The target is protein TonB from Chromatiaceae: MHAGTTPSKRTESRTEQTGVDRPARPIAGNPPPRYPRRARRQGVEGRVLIRVVVGADGRVGATTLIESSGHRLLDDAALRAVARWRFAPAWQAGRAVAAQLTVPVIFRLESG

The starting binder is a nanobody (VHH): QVQLQESGGGLVQAGGSLRLSCVASGRTFSDYWMVWFRQAPGKERKFVAAIRGSDKLYAESVKGRFTISRDNAKNTVHLQMNSLKPEDTAVYYCHSARGNGRLTYWGKGTQVTVSS

The two are predicted to dock like this:
């Protein structure tokens, strides 16, 4: 196995739901998507954008690929990981509410 | 593979009701989230309501006024919209996805216009 190549994972959620006091956000303990071994070996990188509907309980509801990385292996890895994530739910008027957000998943290979 | 067709939009006075339908052709949708989104002119598509099995989610702006339901025998999802307000005016889109969202399907949308 070649040393040192690990995906750079920067997960940023962008709140698209207006009218909430606090947007939904992924929790810090979510495991990052696993870089697929074939994609890493081939040097494939990219960004996947996923729309996530998060329930008031912080669980993932519907997920939608809204921007493909151009590579199915990366897209599938991102979607599989995000589908199992947990979120701090959105809040409005002192209670948790369902809301949508956009989750970017970035696959980057670091040069050593 | 999956085609989605919305119907039931129209012009209605504030306080009125409309019932939207989304007929899915192809595979049954009971195992997948079926989602209504809406898009007002110049704005982004926004989540309205979603259903998967017995699980239902609603955007806060519609909770208590809209009810999502499904008829698996007809592969149809409904959105009952009561107490309509001018801010509900939008094109309403039916949406489904497979593979945790990789394969996405959108209807063409149905216009809902709520006048005062």

The site on TonB has three neighboring parts. One is the stretch from G61 to L65, a strand with backbone groups available for hydrogen bonding. Beside it runs a helix bearing R72, D75, D76, L79, R80 and A83. The third is a patch formed by R51, V53, Q92, R95 and V97 to Q100.

The starting nanobody meets the strand with W33 of CDR1 and with H95 and the backbone of CDR3, while its R102 reaches the helix and forms a salt bridge with target D76. Binder F37, R45, F47 and E60, all framework residues, cover the patch. Residues are numbered sequentially along each chain, not by an antibody scheme.

All structures and outcomes here are model predictions, not experimental results. Mutations always refer to the binder, and each mutant is built on and compared with the reference, the best design so far.

## Mutant 1

It seems from the prediction that the A59P/G99N/G101L mutant binds TonB more strongly than the starting design. Binder G99 only grazed target L79, whereas N99 hydrogen-bonds to the backbone of target G61 and T63 and to the T63 side chain. An amide suits a strand edge because it can both donate and accept hydrogen bonds.

In exchange, binder L101 and N100 no longer make backbone bonds to target L65 and T63, respectively. P59 in CDR2 makes little contact, although binder F47 now rests on target A98 and A99. N99 is a plausible source of the gain, but it is not tested alone. All three mutations are carried into the new reference.

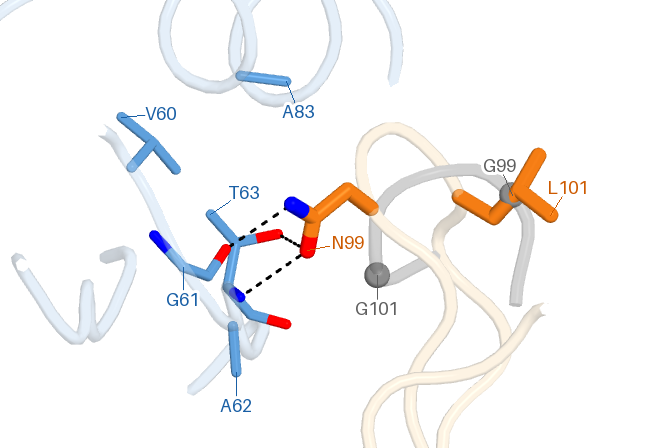
G99N and G101L near target G61, A62 and T63, with the old binder laid onto the new pose, old side chains in gray, new ones in orange and target residues in blue. Only one of the repeated predictions is pictured each time, with dashes for its possible hydrogen bonds; the description keeps to bonds found in a majority of the models.

## Mutant 2

Carrying Y58D/N99D, the binder is predicted to interact far more weakly than the reference. The pose changes, and neither aspartate keeps a steady contact. Binder Y58 in CDR2 only brushed target A98, but N99 was bonded to the strand. Aspartate resembles asparagine in shape yet cannot donate a hydrogen bond to a backbone carbonyl, which may explain the loss. The reference stays.

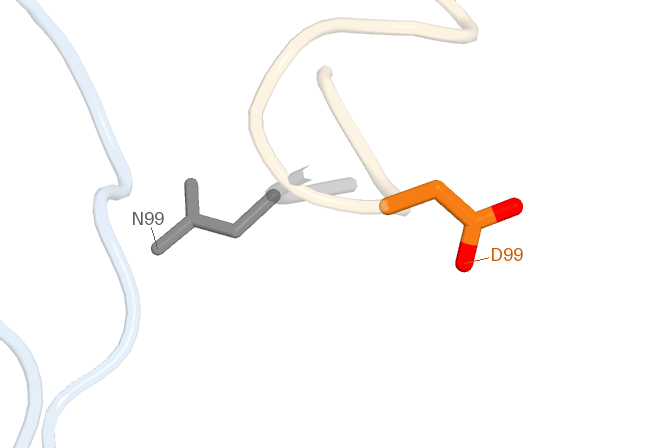
N99D, with the old binder laid onto the new pose and no target residue close enough to draw.

## Mutant 3

P59A/N100Y/R102Y seems to hurt predicted binding badly. The model cannot place this mutant with confidence, so its contacts are unknown. In the reference, binder N100 lies against target R80, and R102 stretches along target R72, D75, D76 and L79. Bulky rings may fit this helix poorly, and tyrosine lacks the charge that complements its aspartates, but both ideas are conjecture. The mutations are dropped.

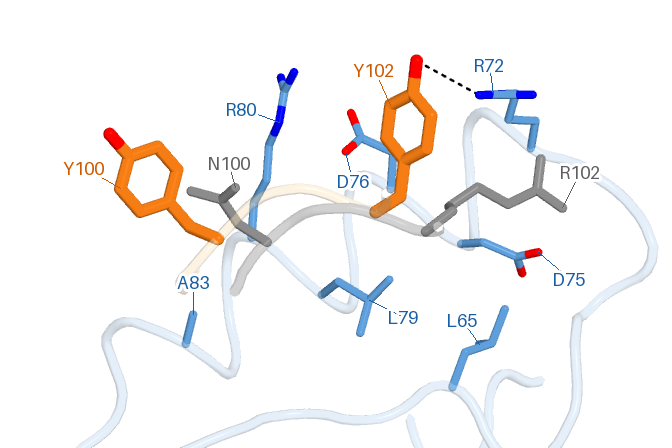
R102Y and N100Y with target helix residues R72, D75, D76, L79 and R80.

## Mutant 4

In the L57Y/A97S/N100I mutant, the modelled association is weaker than in the reference. Binder Y57 in CDR2 covers target G55 and G61, which leucine only skimmed, and S97 adds a hydrogen bond to the target T63 backbone. However, I100 draws away from target R80, and binder E60 loses its salt bridge with target R95. These losses may outweigh the new contacts, and the reference is kept.

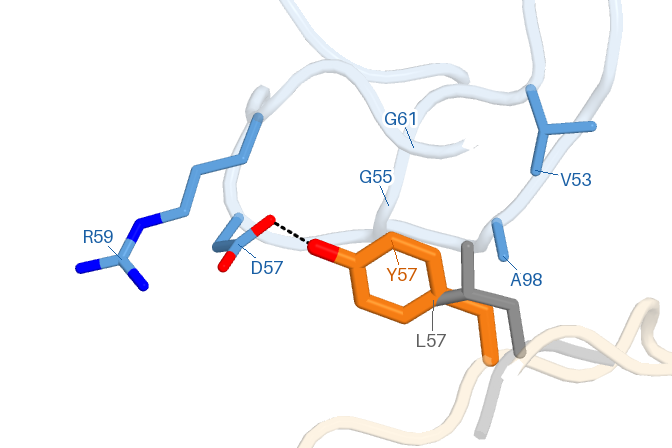
L57Y near target V53, G55, G61 and A98.

## Mutant 5

W33T/Y58W/H95T makes the nanobody a worse binder in the prediction. Binder W33 lay over target G61 and A62, small residues that leave room for a flat ring, and H95 touched and hydrogen-bonded to target T64. The shorter threonines keep almost none of this, while W58 adds nothing.

The pose shifts and binder N99 loses its bonds to the strand, suggesting that the larger side chains help hold CDR3 in place. A new salt bridge from binder E44 to target R51 does not rescue the mutant, which is set aside.

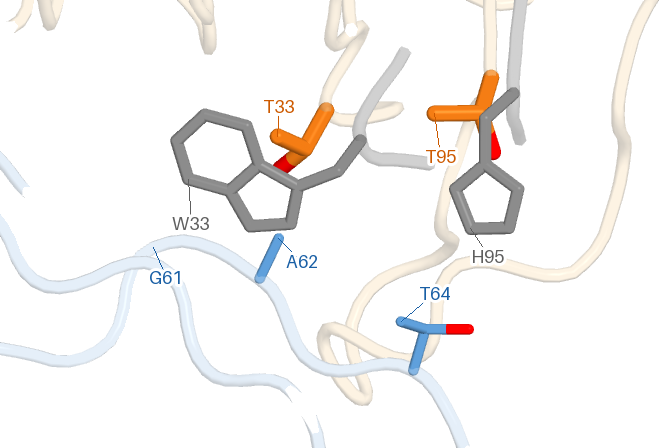
W33T and H95T beside target G61, A62 and T64.

## Mutant 6

Following L57Y/Y58F/R102T, the complex is predicted to be less stable. Binder Y57 again gains contact, here with target V53, G55 and G61, and F58 stays at the margin. T102 still touches target D75, D76 and L79 and hydrogen-bonds to D76, but it has no positive charge to offer this acidic spot. That could be the cost, though Y57 has also appeared in another weaker mutant. The reference is unchanged.

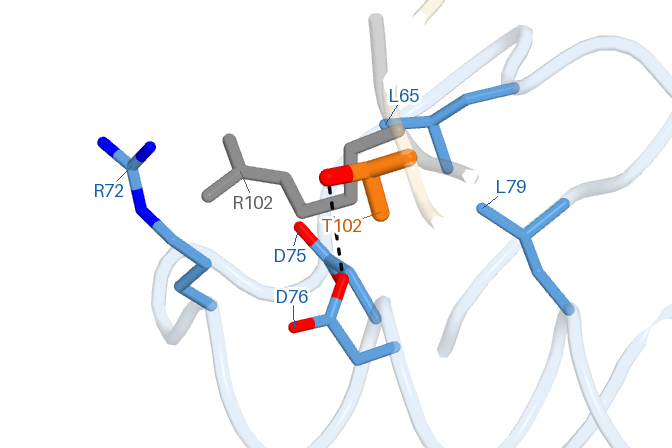
R102T among target L65, R72, D75, D76 and L79.

## Mutant 7

The L57M/P59V/N99Q/R102L mutant appears, in the model, to bind far less strongly than the reference. Binder Q99 retains an amide but is one carbon longer, and it lies against target A83 instead of bonding to G61 and T63. Reach therefore seems to matter as well as chemistry. L102 puts a hydrocarbon against the charged target residues R72, D75 and D76.

Binder M57 gains contact with target G55 and G61, but V59 makes no steady contact, F47 leaves target A98 and A99, and E60 leaves target Q92. Nothing is carried forward.

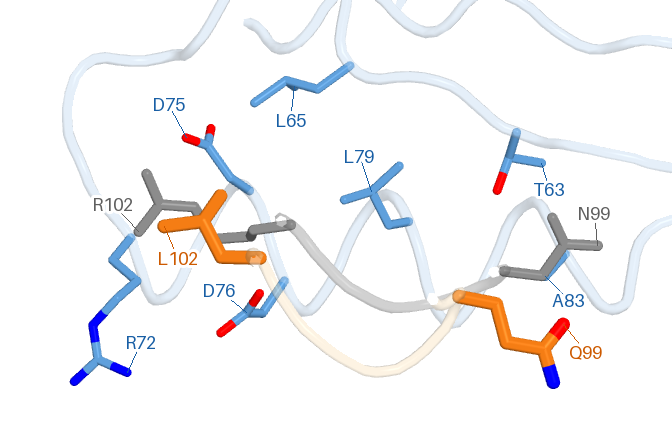
R102L and N99Q with target T63, R72, D75, D76, L79 and A83.

## Mutant 8

With L57F/P59W, the binder forms a weaker predicted interaction than the reference. Both rings find new surface: F57 on target V53, G55 and G61, and W59 on target T18, G19, V20 and A99. Meanwhile binder F47 loses target A99, and E60 loses target Q92. Extra bulk here may displace framework contacts that are worth more than those it adds. The reference stands.

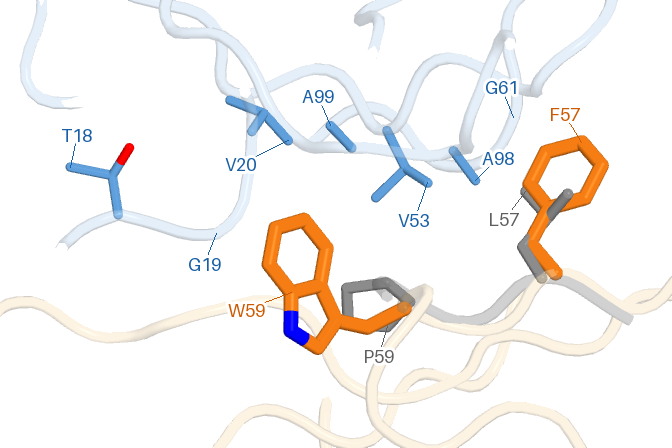
L57F and P59W near target T18, G19, V20, V53, G61 and A99.

## Mutant 9

W33Y/L101K seems to make little difference to predicted binding. Binder Y33 keeps a ring against target A62, trades contact with G61 for T63, and hydrogen-bonds to the T63 backbone. K101, like the leucine before it, only grazes target L79. Binder R102 loses close contact with target D76 and L79, so gains and losses may cancel. Tyrosine looks acceptable at position 33, but the reference is retained.

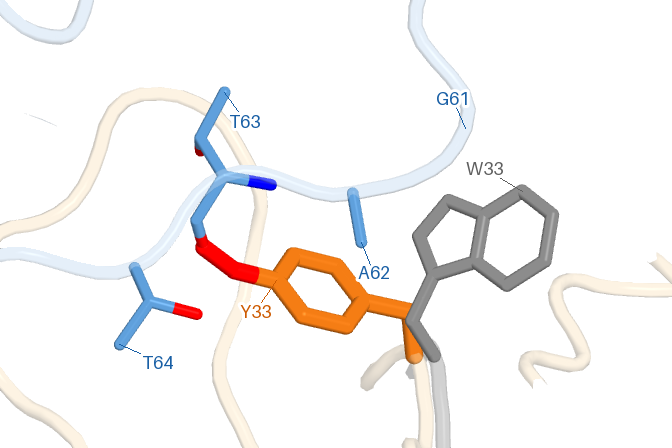
W33Y alongside target G61, A62, T63 and T64.

## Mutant 10

In the V35I/A97V mutant, the computed binding is about as strong as in the reference. Binder I35 in CDR1 reaches target A62 more fully than valine did, and V97 lightly touches target A62, T63 and T64. A little more hydrocarbon appears to be tolerated beside the strand without bringing any benefit. Neither mutation is kept.

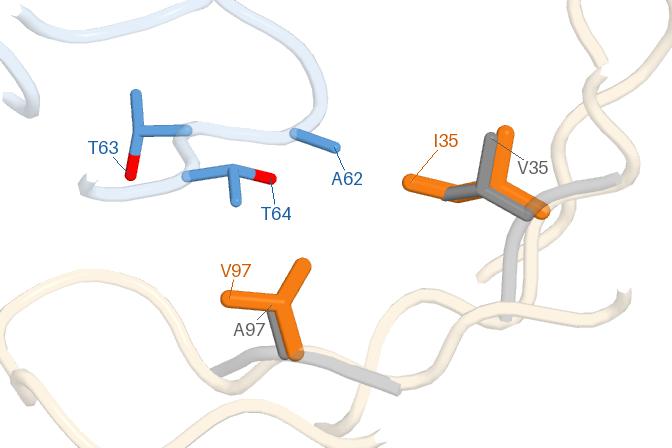
A97V and V35I next to target A62, T63 and T64.

## Mutant 11

H95Y/N100G makes the nanobody bind better, according to the model. Binder Y95 preserves the histidine's contact and hydrogen bond with target T64, and the longer side chain also bonds to the target T63 backbone. G100 gives up the asparagine's hold on target R80 and lies loosely near T63 and the helix.

Glycine may let the loop settle between strand and helix while tyrosine secures it, although their contributions cannot be separated. Both mutations enter the new reference.

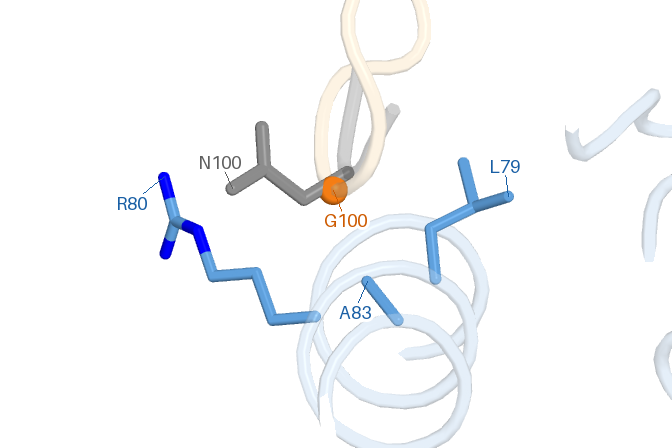
N100G near target L79, R80 and A83.

## Mutant 12

Following A97G/N99S/L103P/T104D, the modelled complex is more stable. The mutated CDR3 residues themselves touch little. Binder S99 keeps the hydrogen bond to the target G61 backbone but not those to T63, G97 and P103 have no steady contact, and D104 only brushes target T63 and T64.

The gains lie elsewhere: the binder G100 backbone bonds to target T63, and framework residues F37 and W106 close onto target T64. Binder Y95 loses its hydrogen bond to T64, and R102 eases off target R72 and D75. Flexible glycine and rigid proline may reshape the loop to seat it better on the strand. All four mutations are carried forward as the reference.

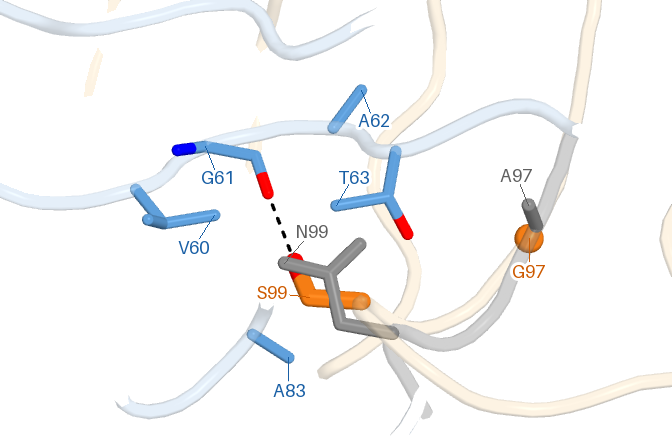
N99S and A97G beside target V60, G61, A62 and T63.

## Mutant 13

It seems that the Y95E/G100R mutant has far lower predicted affinity than the reference. Binder E95 forms a salt bridge with target R51 and a hydrogen bond with T64. R100 pairs with target D76, but also sits near the like charges of target R72 and R80.

The bonds from binder positions 95 and 100 to target T63 disappear, as do the S99 bond to target G61 and the F37 contact with T64. New salt bridges seem a poor trade for this fit along the strand. The reference stays.

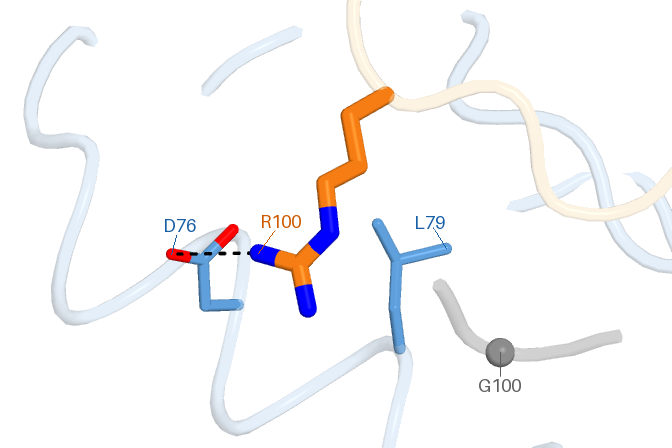
G100R near target D76 and L79, with the old binder laid onto the new pose.

## Mutant 14

Carrying P59R/S99R/G100D, the binder is expected to hold TonB much more weakly than the reference does. Binder R99 and D100 lose the hydrogen bonds to target G61 and T63 and make only glancing contact with the helix. R59 just reaches target T18, and binder F47 loses target A99. Although binder W33 gains a bond to the target G61 backbone, the charged side chains seem unable to sit where serine and glycine did. The mutant is discarded.

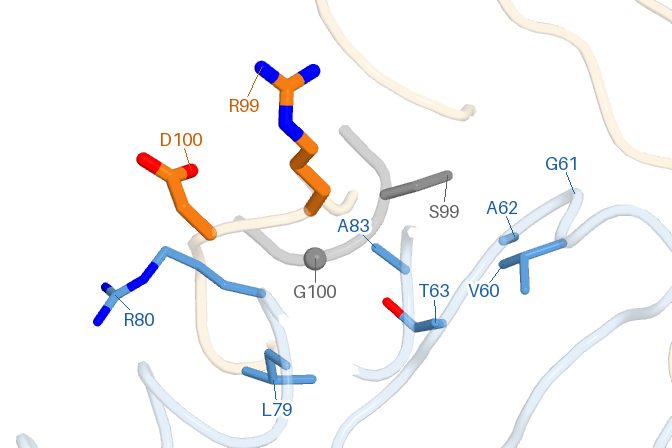
S99R and G100D with target G61, T63, L79, R80 and A83.

## Mutant 15

W33S/L57F/Y95F/G100K appears very damaging to computed binding. Binder F95 still rests on target T64 but lacks the hydroxyl to bond to T63, and K100 also loses its position's bond to T63. S33 bonds to the target G61 backbone, and F57 extends from target G55 to G61.

The pose shifts, breaking the binder S99 bond to target G61 and the salt bridges from binder E60 to target R95 and from binder R102 to target D76. No single mutation can be blamed, and none is kept.

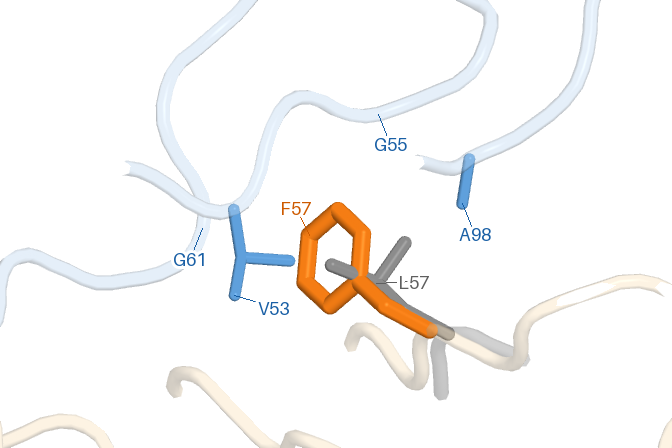
L57F near target V53, G55, G61 and A98.

## Mutant 16

In the D55E/P59A/Y95H/D104Q mutant, predicted binding is far weaker than in the reference. Binder H95 touches target T64 but does not bond to T63. Q104 gains a hydrogen bond to the target L65 backbone, while E55 and A59 contribute little. Binder F47 loses target A98 and A99, and L57 loses target G55. Such losses at F47 recur when P59 is replaced, hinting that proline supports it indirectly. The reference is kept.

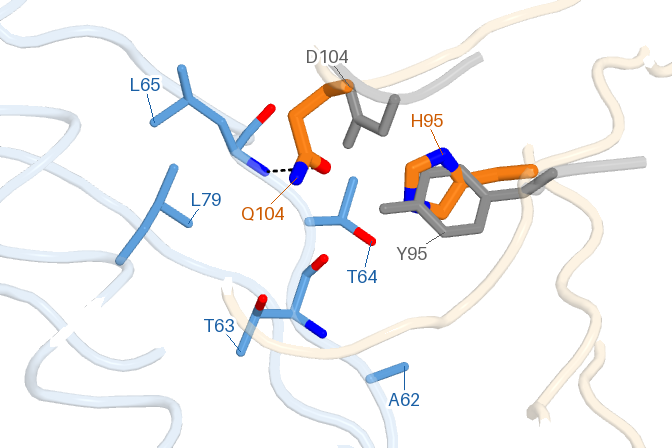
D104Q and Y95H with target A62, T63, T64, L65 and L79.

## Mutant 17

Y95H/R102Y makes the nanobody a far worse binder in the model. Binder H95 only skims target T63 and T64, and F37 also loses T64. Y102 leans on target R72, giving up the arginine's salt bridge with D76 and contact with L79. Weakening the hold on strand and helix together probably accounts for the drop, and the reference stays.

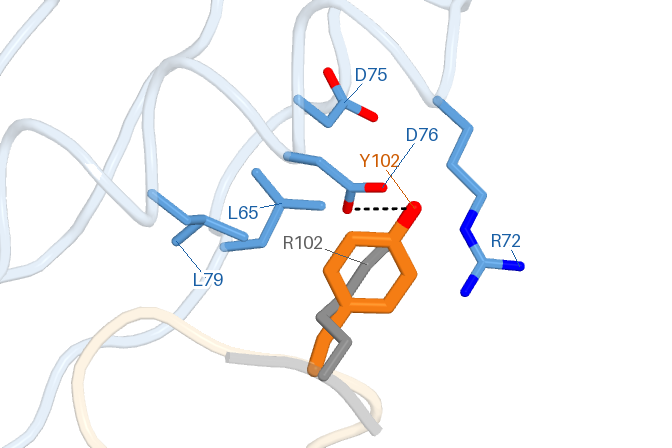
R102Y among target L65, R72, D75, D76 and L79.

## What TonB wants from a binder

The best design overall is mutant 12, which is predicted to bind far better than the start and has a confidently modelled interface. It carries A59P/H95Y/A97G/G99S/N100G/G101L/L103P/T104D.

Its sequence is: QVQLQESGGGLVQAGGSLRLSCVASGRTFSDYWMVWFRQAPGKERKFVAAIRGSDKLYPESVKGRFTISRDNAKNTVHLQMNSLKPEDTAVYYCYSGRSGLRPDYWGKGTQVTVSS

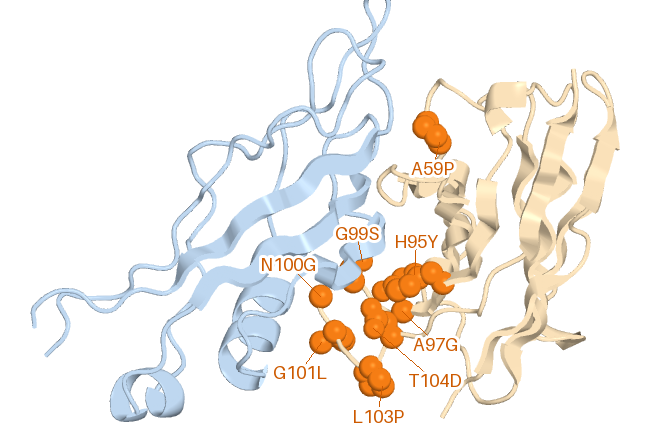
The whole final complex, with the target in pale blue, the binder in pale orange and side chains that differ from the start as orange spheres.

Above all, the predictions favor a close, hydrogen-bonded fit to the target strand from G61 to T64. On the binder, this means tyrosine at 95 to reach the T63 backbone, a short neutral hydrogen-bond donor such as serine or asparagine at 99, and glycine at 100. An aromatic residue at 33, tryptophan or tyrosine, covers target A62, while binder F37 and W106 meet target T64.

At the helix, the predictions favor arginine at binder position 102, which pairs with target D76 and lies against L79 despite the nearby R72. At the patch, they favor preserving the framework contacts: R45 with target R51 and Q100, F47 with target V53 and A98 to Q100, and E60 with target Q92, R95 and V97. Proline at binder position 59 may help maintain them.

The predictions disfavor long or charged side chains at binder positions 99 and 100, replacement of Y95 or R102, and extra bulk at 57 and 59. Because mutations are always tested in groups, these are patterns rather than isolated effects. Across them, a new contact or salt bridge rarely pays when it comes at the cost of the strand bonds or the framework's grip.